# Fitting an antibody to a charged face of an RNHCP domain protein

Lysine and arginine make awkward neighbours for a binder. Their tips are charged and comfortable in water, while their stems are greasy, so covering them means satisfying both. This site, on an RNHCP domain-containing protein from a Nitrospirota bacterium, posed that problem with basic residues along its strands and a helix nearby.

Target: MPTIKSGAFVQQCFSSHPLSLNLKTVTPPDRVVMACANCDMRHRLTWRSVITPSGEGTREGADDFGKCVIAHPAEVRISMVDVMNDAVKVRCGECRRTYTFDVSAFETYRKKG

Starting antibody Fv: VH: EVQLVESGGGLVQPGGSLRLSCAASGFDIDDDDMSWVRQAPGKGLEWVATIDSELDEIYYLDSVKGRFTISRDSSKNTLYLQMNSLRAEDTAVYYCAPLTNTPSNYWGQGTLVTVSS VL: DIQMTQSPSSLSASVGDRVTITCKASQNIDGYLAWYQQKPGKAPKTLIYLASKLHTGVPSRFSGSGSGTDFTLTISSLQPEDFATYFCLQLYSTLHTFGQGTKVEIK

All structures and binding outcomes here were computer predictions, and none was measured. Numbering runs sequentially along each chain. Antibody residues are labelled heavy or light, and unlabelled residues belong to the target. Each candidate was built on the best design so far, the baseline, and compared with it.

## The light chain edge and heavy CDR-H2

The first candidate combined light D30->E, Y32->H and L50->I, and ranked far worse. Light Y32 had rested against P28 and I70, light L50 against I70, and light D30 near the like charge of D63. A smaller, more polar ring may have weakened that nonpolar patch, but no reliable complex emerged to show it.

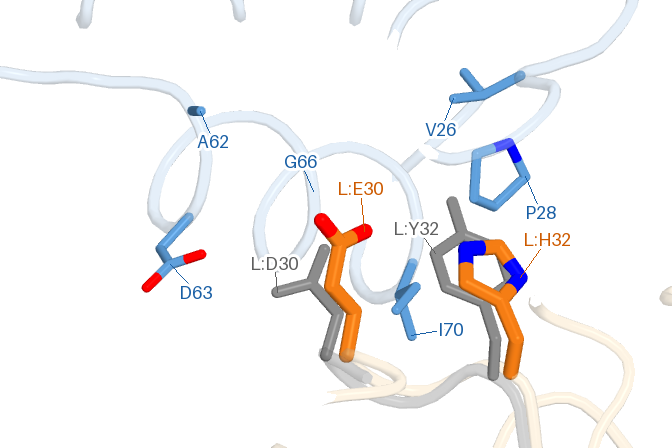
Light D30->E and Y32->H near P28, D63 and I70, with old side chains in gray, new ones in orange and target residues in blue. Here and below, any dashes link polar atoms that lie close in one sampled model; only those that persist from model to model count as bonds in the text.

With heavy E54->D, heavy E57->K and light Y32->F, predicted binding was much weaker and the placement uncertain. Heavy E54 had paired with R42, and heavy E57 with R31 and R44. Putting lysine beside those arginines plausibly turned attraction into repulsion.

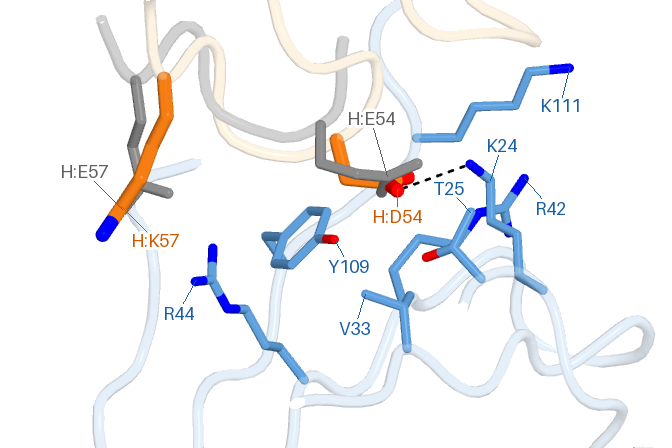
Heavy E54->D and E57->K beside K24, R42, R44 and Y109.

Heavy D52->E, E54->D and L55->F together ranked better and became the baseline. Heavy L55 had packed only on Y109, whereas phenylalanine reached T3, V33, R42, R44, E107, T108 and Y109. A flat ring suits arginine stems and an aromatic neighbour. The longer heavy E52 formed a salt bridge with R31, while heavy D54 kept its hold on R42 and Y109 and added K24, which heavy S53 now hydrogen-bonded too. In exchange, heavy E57 lost R31, light N28 lost D63 and light Y92 lost P29. The gain belonged to the combination.

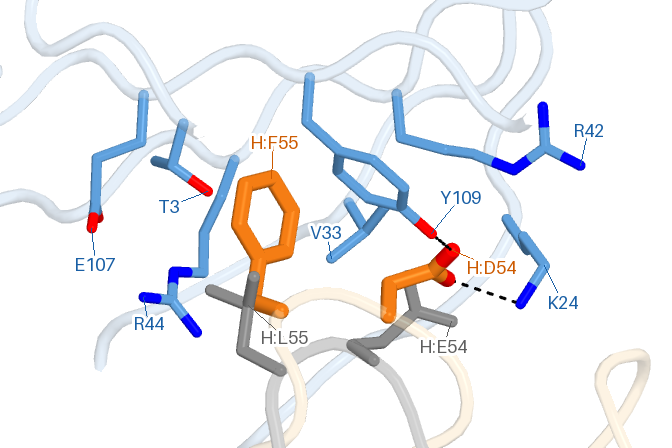
Heavy L55->F and E54->D among K24, V33, R42, R44 and Y109.

Predicted affinity was far lower for light Y32->F, L50->D, Y92->H and T94->Y, which yielded no dependable structure. The group altered both tyrosines lying on P28, put a charge where leucine had met I70, and added bulk near T27 and R31. Any of these could have disturbed the fit.

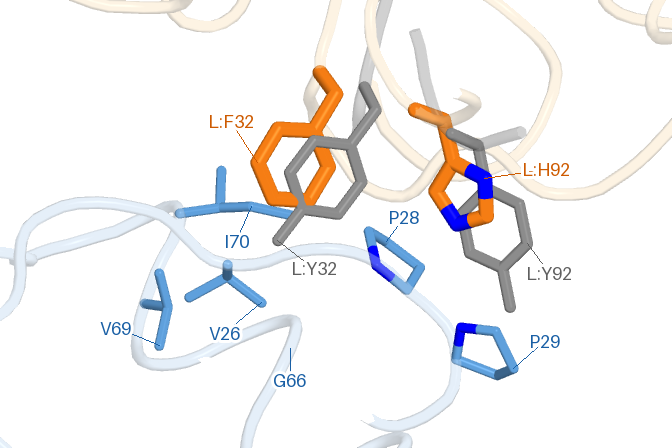
Light Y32->F and Y92->H around P28, P29 and I70.

Heavy D32->H, D54->E and E57->D, plus light D30->K, were expected to reduce affinity. Some pairings looked favorable: light K30 bridged to D63, heavy D57 reached both R31 and R44, and heavy E52 gained R44. Heavy position 32 made no lasting contact either way. However, heavy E54 lacked the aspartate's hydrogen bond to Y109, and heavy S53 let go of K24. Those losses may have outweighed the new ion pairs.

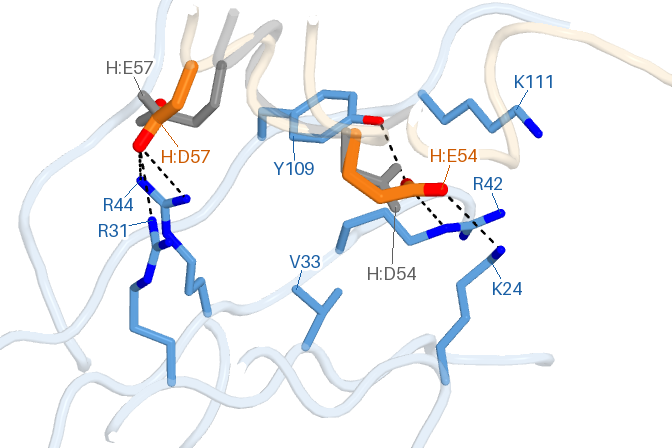
Heavy D54->E and E57->D with K24, R31, R42, R44 and Y109.

## The contacts around Y109, P28 and K24

The candidate carrying heavy F55->H with light Y32->V, L50->I and Y92->P ranked far worse. Histidine offered a smaller, more polar surface to the pocket beside Y109, while valine and proline removed the aromatic rings from P28. Both chains probably lost packing, although the predicted arrangement was too uncertain to tell.

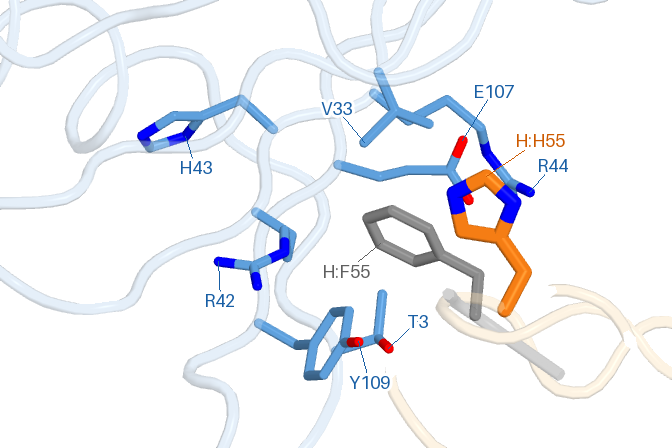
Heavy F55->H, laid onto the earlier design's pose, near V33, R42, R44 and Y109.

Heavy E52->Q with light G31->Y and Y92->H was predicted to bind much worse. Glutamine removed the charge that had paired with R31, and histidine replaced a tyrosine on P28. Light G31 had only grazed I70, and there may have been no room for a ring. No convincing complex was available to separate these possibilities.

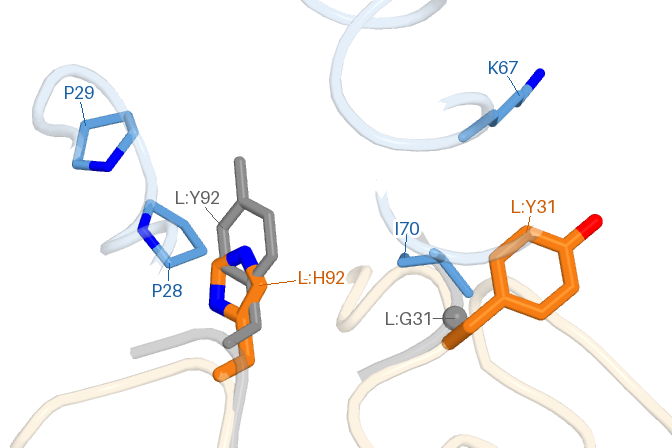
Light G31->Y and Y92->H near P28, P29, K67 and I70.

For heavy S53->L, heavy D54->Y and light Y32->T, predicted binding was far weaker. Heavy Y54 packed against K24, T25, V33 and R42 and made a backbone hydrogen bond with R42, but gave up the aspartate's salt bridges and its contact with Y109. Heavy L53 traded the bond to K24 for a backbone bond with K111. Light T32 no longer engaged the target, and light L50 left I70. Added bulk seemed a poor exchange for charge pairing and the light chain's grip.

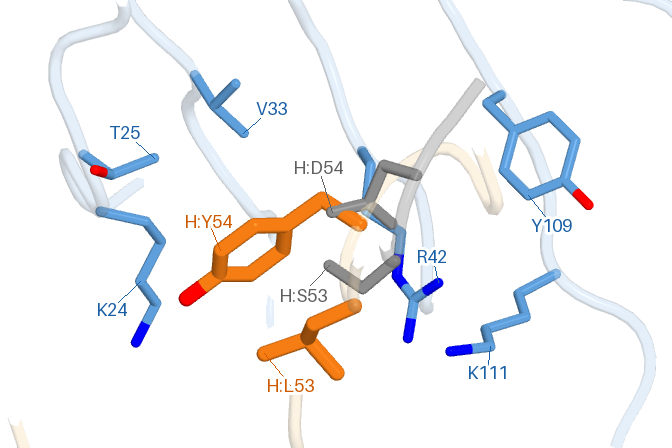
Heavy D54->Y and S53->L beside K24, T25, V33, R42 and K111.

Heavy E52->D, D54->E and F55->R, joined by light D30->K, ranked far worse and left the docking unresolved. The acids reverted to their starting lengths, and arginine replaced the ring between R42 and R44. Positive charge in that already basic pocket was a likely liability.

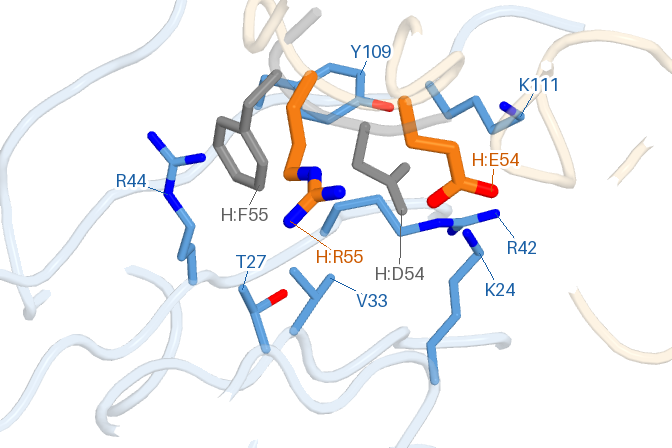
Heavy F55->R and D54->E, overlaid on the earlier design's pose, near K24, R42, R44 and Y109.

Heavy F55->L with light D30->K and K53->R gave much lower predicted affinity and no trustworthy complex. Light K53 had hydrogen-bonded to the backbone of I70, a geometry that arginine might not reproduce. Leucine probably covered less of the pocket, though it had been compatible with a modelled complex in the starting design.

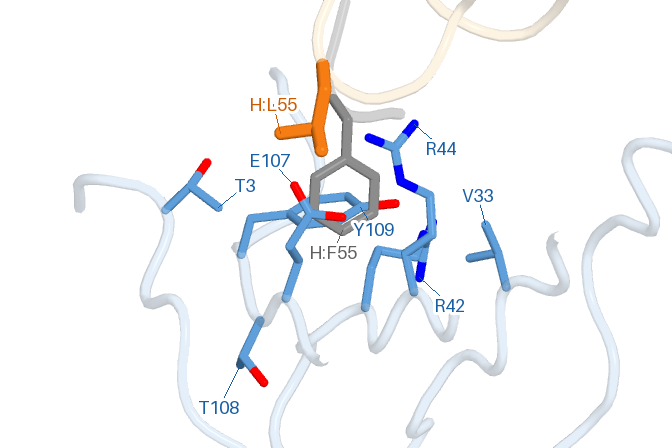
Heavy F55->L among T3, V33, R42, R44 and Y109.

The set of heavy S53->E, heavy Y59->S and light Y92->L was expected to reduce affinity sharply. The original residues had bonded to K24, bonded to R31 and packed on P28, respectively. Glutamate near K24 looked reasonable by charge, but without a settled structure its effect could not be separated from the loss of the tyrosines.

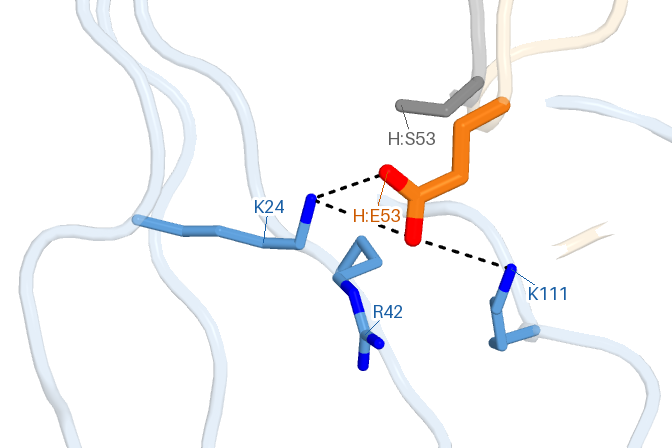
Heavy S53->E near K24, R42 and K111.

## The acidic heavy loops and their surroundings

Heavy D56->G, E57->D and N101->Q with light D30->E ranked better, and all were carried into a new baseline. Heavy E57 had paired only with R44, but aspartate engaged R31 as well. Heavy E52 gained R44 and heavy D28 gained K111, although heavy D54 lost its hydrogen bond to Y109.

Heavy position 56 stayed off the target, so glycine may have helped by letting the loop turn differently. Heavy Q101 just brushed V26, and light E30 skimmed G66 and I70 instead of sitting near D63. Heavy D57 and light E30 had each appeared in a losing candidate, so neither guaranteed a gain.

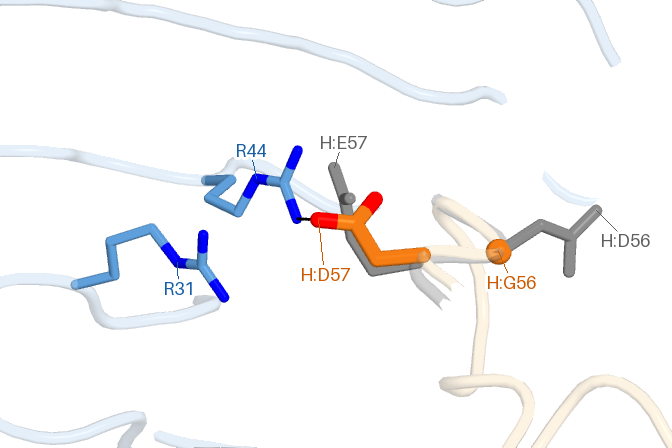
Heavy E57->D and D56->G beside R31 and R44.

Predicted binding was much weaker after heavy D31->Y, heavy Y59->R and light Y92->L, with no clear docking position. In the baseline, heavy D31 formed salt bridges with R42 and K111 and a backbone hydrogen bond with K24. Tyrosine could not supply that charge, arginine brought a potentially repulsive one toward R31, and P28 again lost a ring.

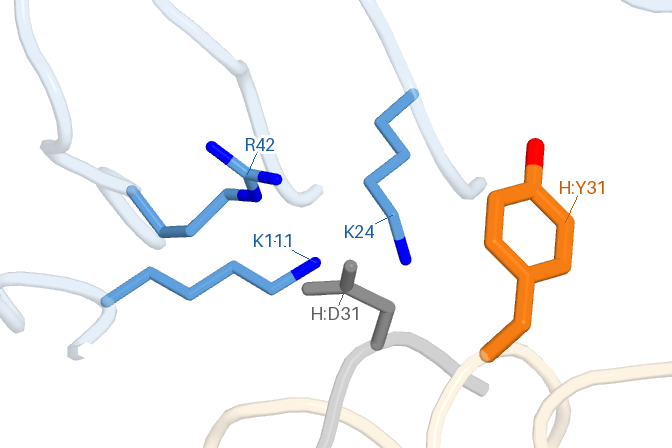
Heavy D31->Y near K24, R42 and K111.

A candidate with heavy D28->K, S53->G and F55->S plus light K53->R ranked far worse. It reversed the charge facing K111, deleted the hydroxyl bonded to K24, removed the pocket's ring and changed the residue bonded to the I70 backbone. The resulting model was too uncertain to single out a cause.

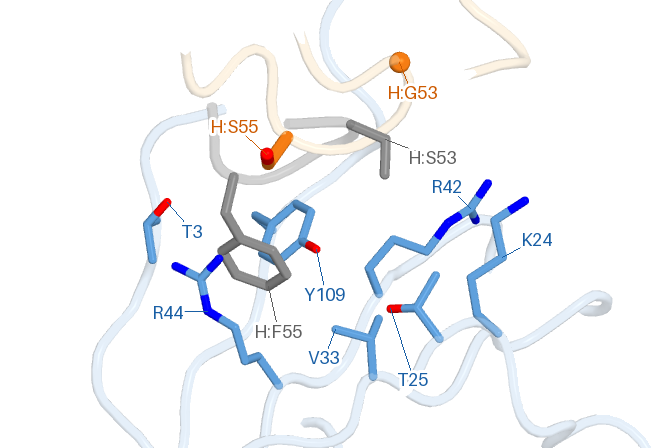
Heavy F55->S and S53->G around K24, V33, R42, R44 and Y109.

Heavy D28->E with light L50->I and Y92->A was predicted to bind worse. Light I50 packed on I70 more fully than leucine had, but alanine only skimmed P28 and P29, and heavy E28 lost K111 despite keeping its charge. Heavy D57 also lost R31, and light K53 its bond to I70. The local gain apparently could not cover these losses.

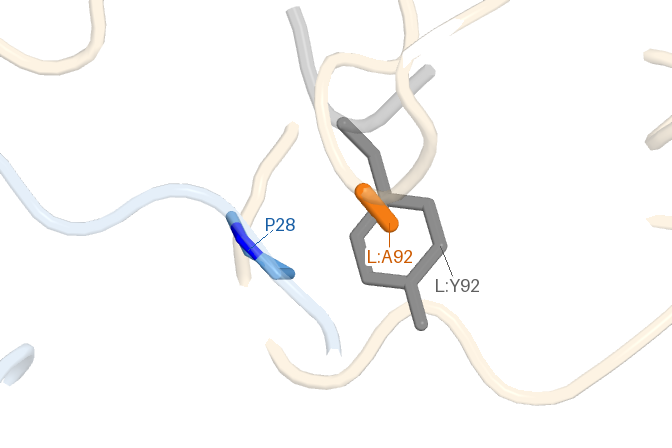
Light Y92->A beside P28.

Predicted affinity was lower with heavy D54->E, I58->K and Q101->N. Glutamate kept the same salt bridges to K24 and R42 and the packing on R42 and Y109. Heavy position 58 had no stable contact before or after, and heavy N101 lost only a faint touch on V26. The contacts did not explain the drop.

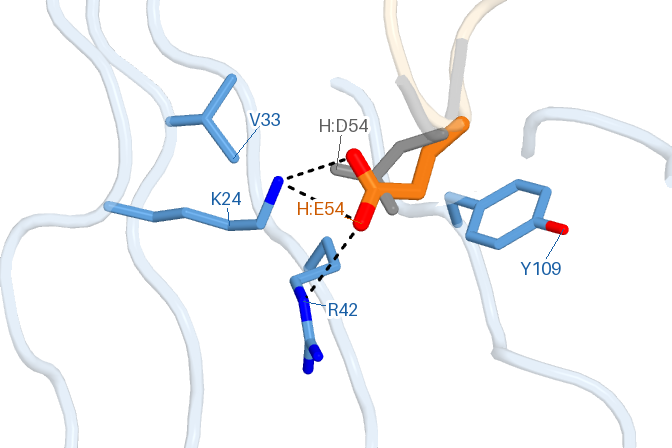
Heavy D54->E among K24, V33, R42 and Y109.

Heavy D31->L, D54->N and Y59->H, together with light Y92->F, ranked far worse and produced no credible complex. Heavy Y59 had been marginal at R31, and phenylalanine preserved a ring for P28. The more likely problem was neutralizing the aspartates that had paired with K24, R42 and K111.

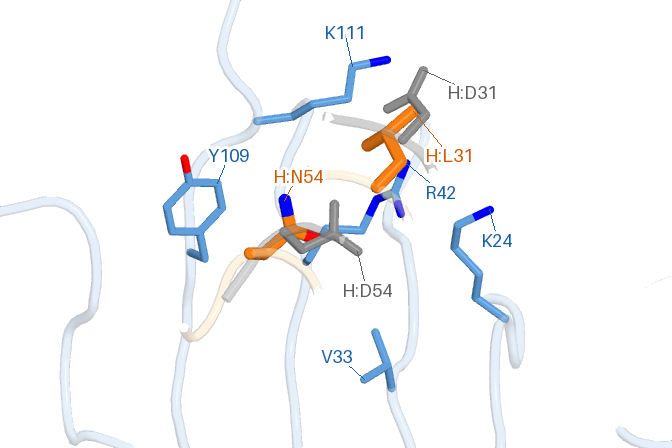
Heavy D54->N and D31->L near K24, R42, Y109 and K111.

## The assembled interface

The best design carried heavy D52->E, E54->D, L55->F, D56->G, E57->D and N101->Q, with light D30->E. It ranked far better than the start, and its interface was predicted with moderate confidence.

Final sequences: VH: EVQLVESGGGLVQPGGSLRLSCAASGFDIDDDDMSWVRQAPGKGLEWVATIESDFGDIYYLDSVKGRFTISRDSSKNTLYLQMNSLRAEDTAVYYCAPLTQTPSNYWGQGTLVTVSS VL: DIQMTQSPSSLSASVGDRVTITCKASQNIEGYLAWYQQKPGKAPKTLIYLASKLHTGVPSRFSGSGSGTDFTLTISSLQPEDFATYFCLQLYSTLHTFGQGTKVEIK

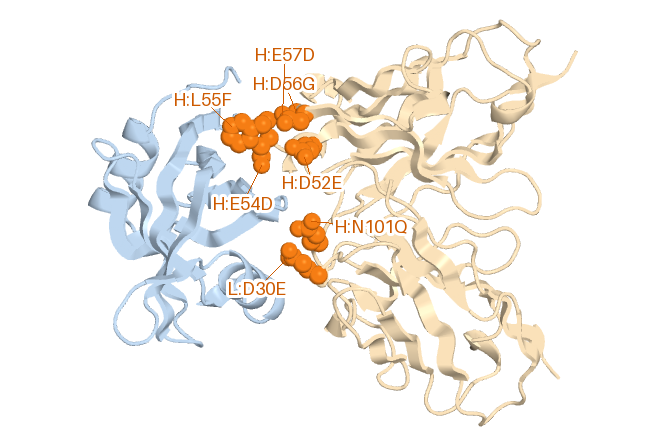
The final complex, with the target in pale blue, the antibody in pale orange and side chains that differ from the start as orange spheres.

Substitutions always came in groups, so the preferences at individual positions remained inferences. The predictions favored an acidic heavy chain surface: aspartates at heavy 28 and 31 for K111, aspartate at heavy 54 for K24 and R42, and heavy E52 and D57 for R31 and R44. Within it, they favored a small hydrogen-bonding serine at heavy 53 and a nonpolar ring, heavy F55, against V33, Y109 and the arginines. On the light chain, they favored tyrosines at 32 and 92 over P28, with light Y32 also covering I70 and light K53 bonding to its backbone.

The changes to avoid, on these predictions, were neutralizing or reversing those acids, shrinking the ring or placing positive charge at heavy 55, and replacing either light chain tyrosine. Even swaps between aspartate and glutamate called for care, because matching the charge did not always preserve the contact.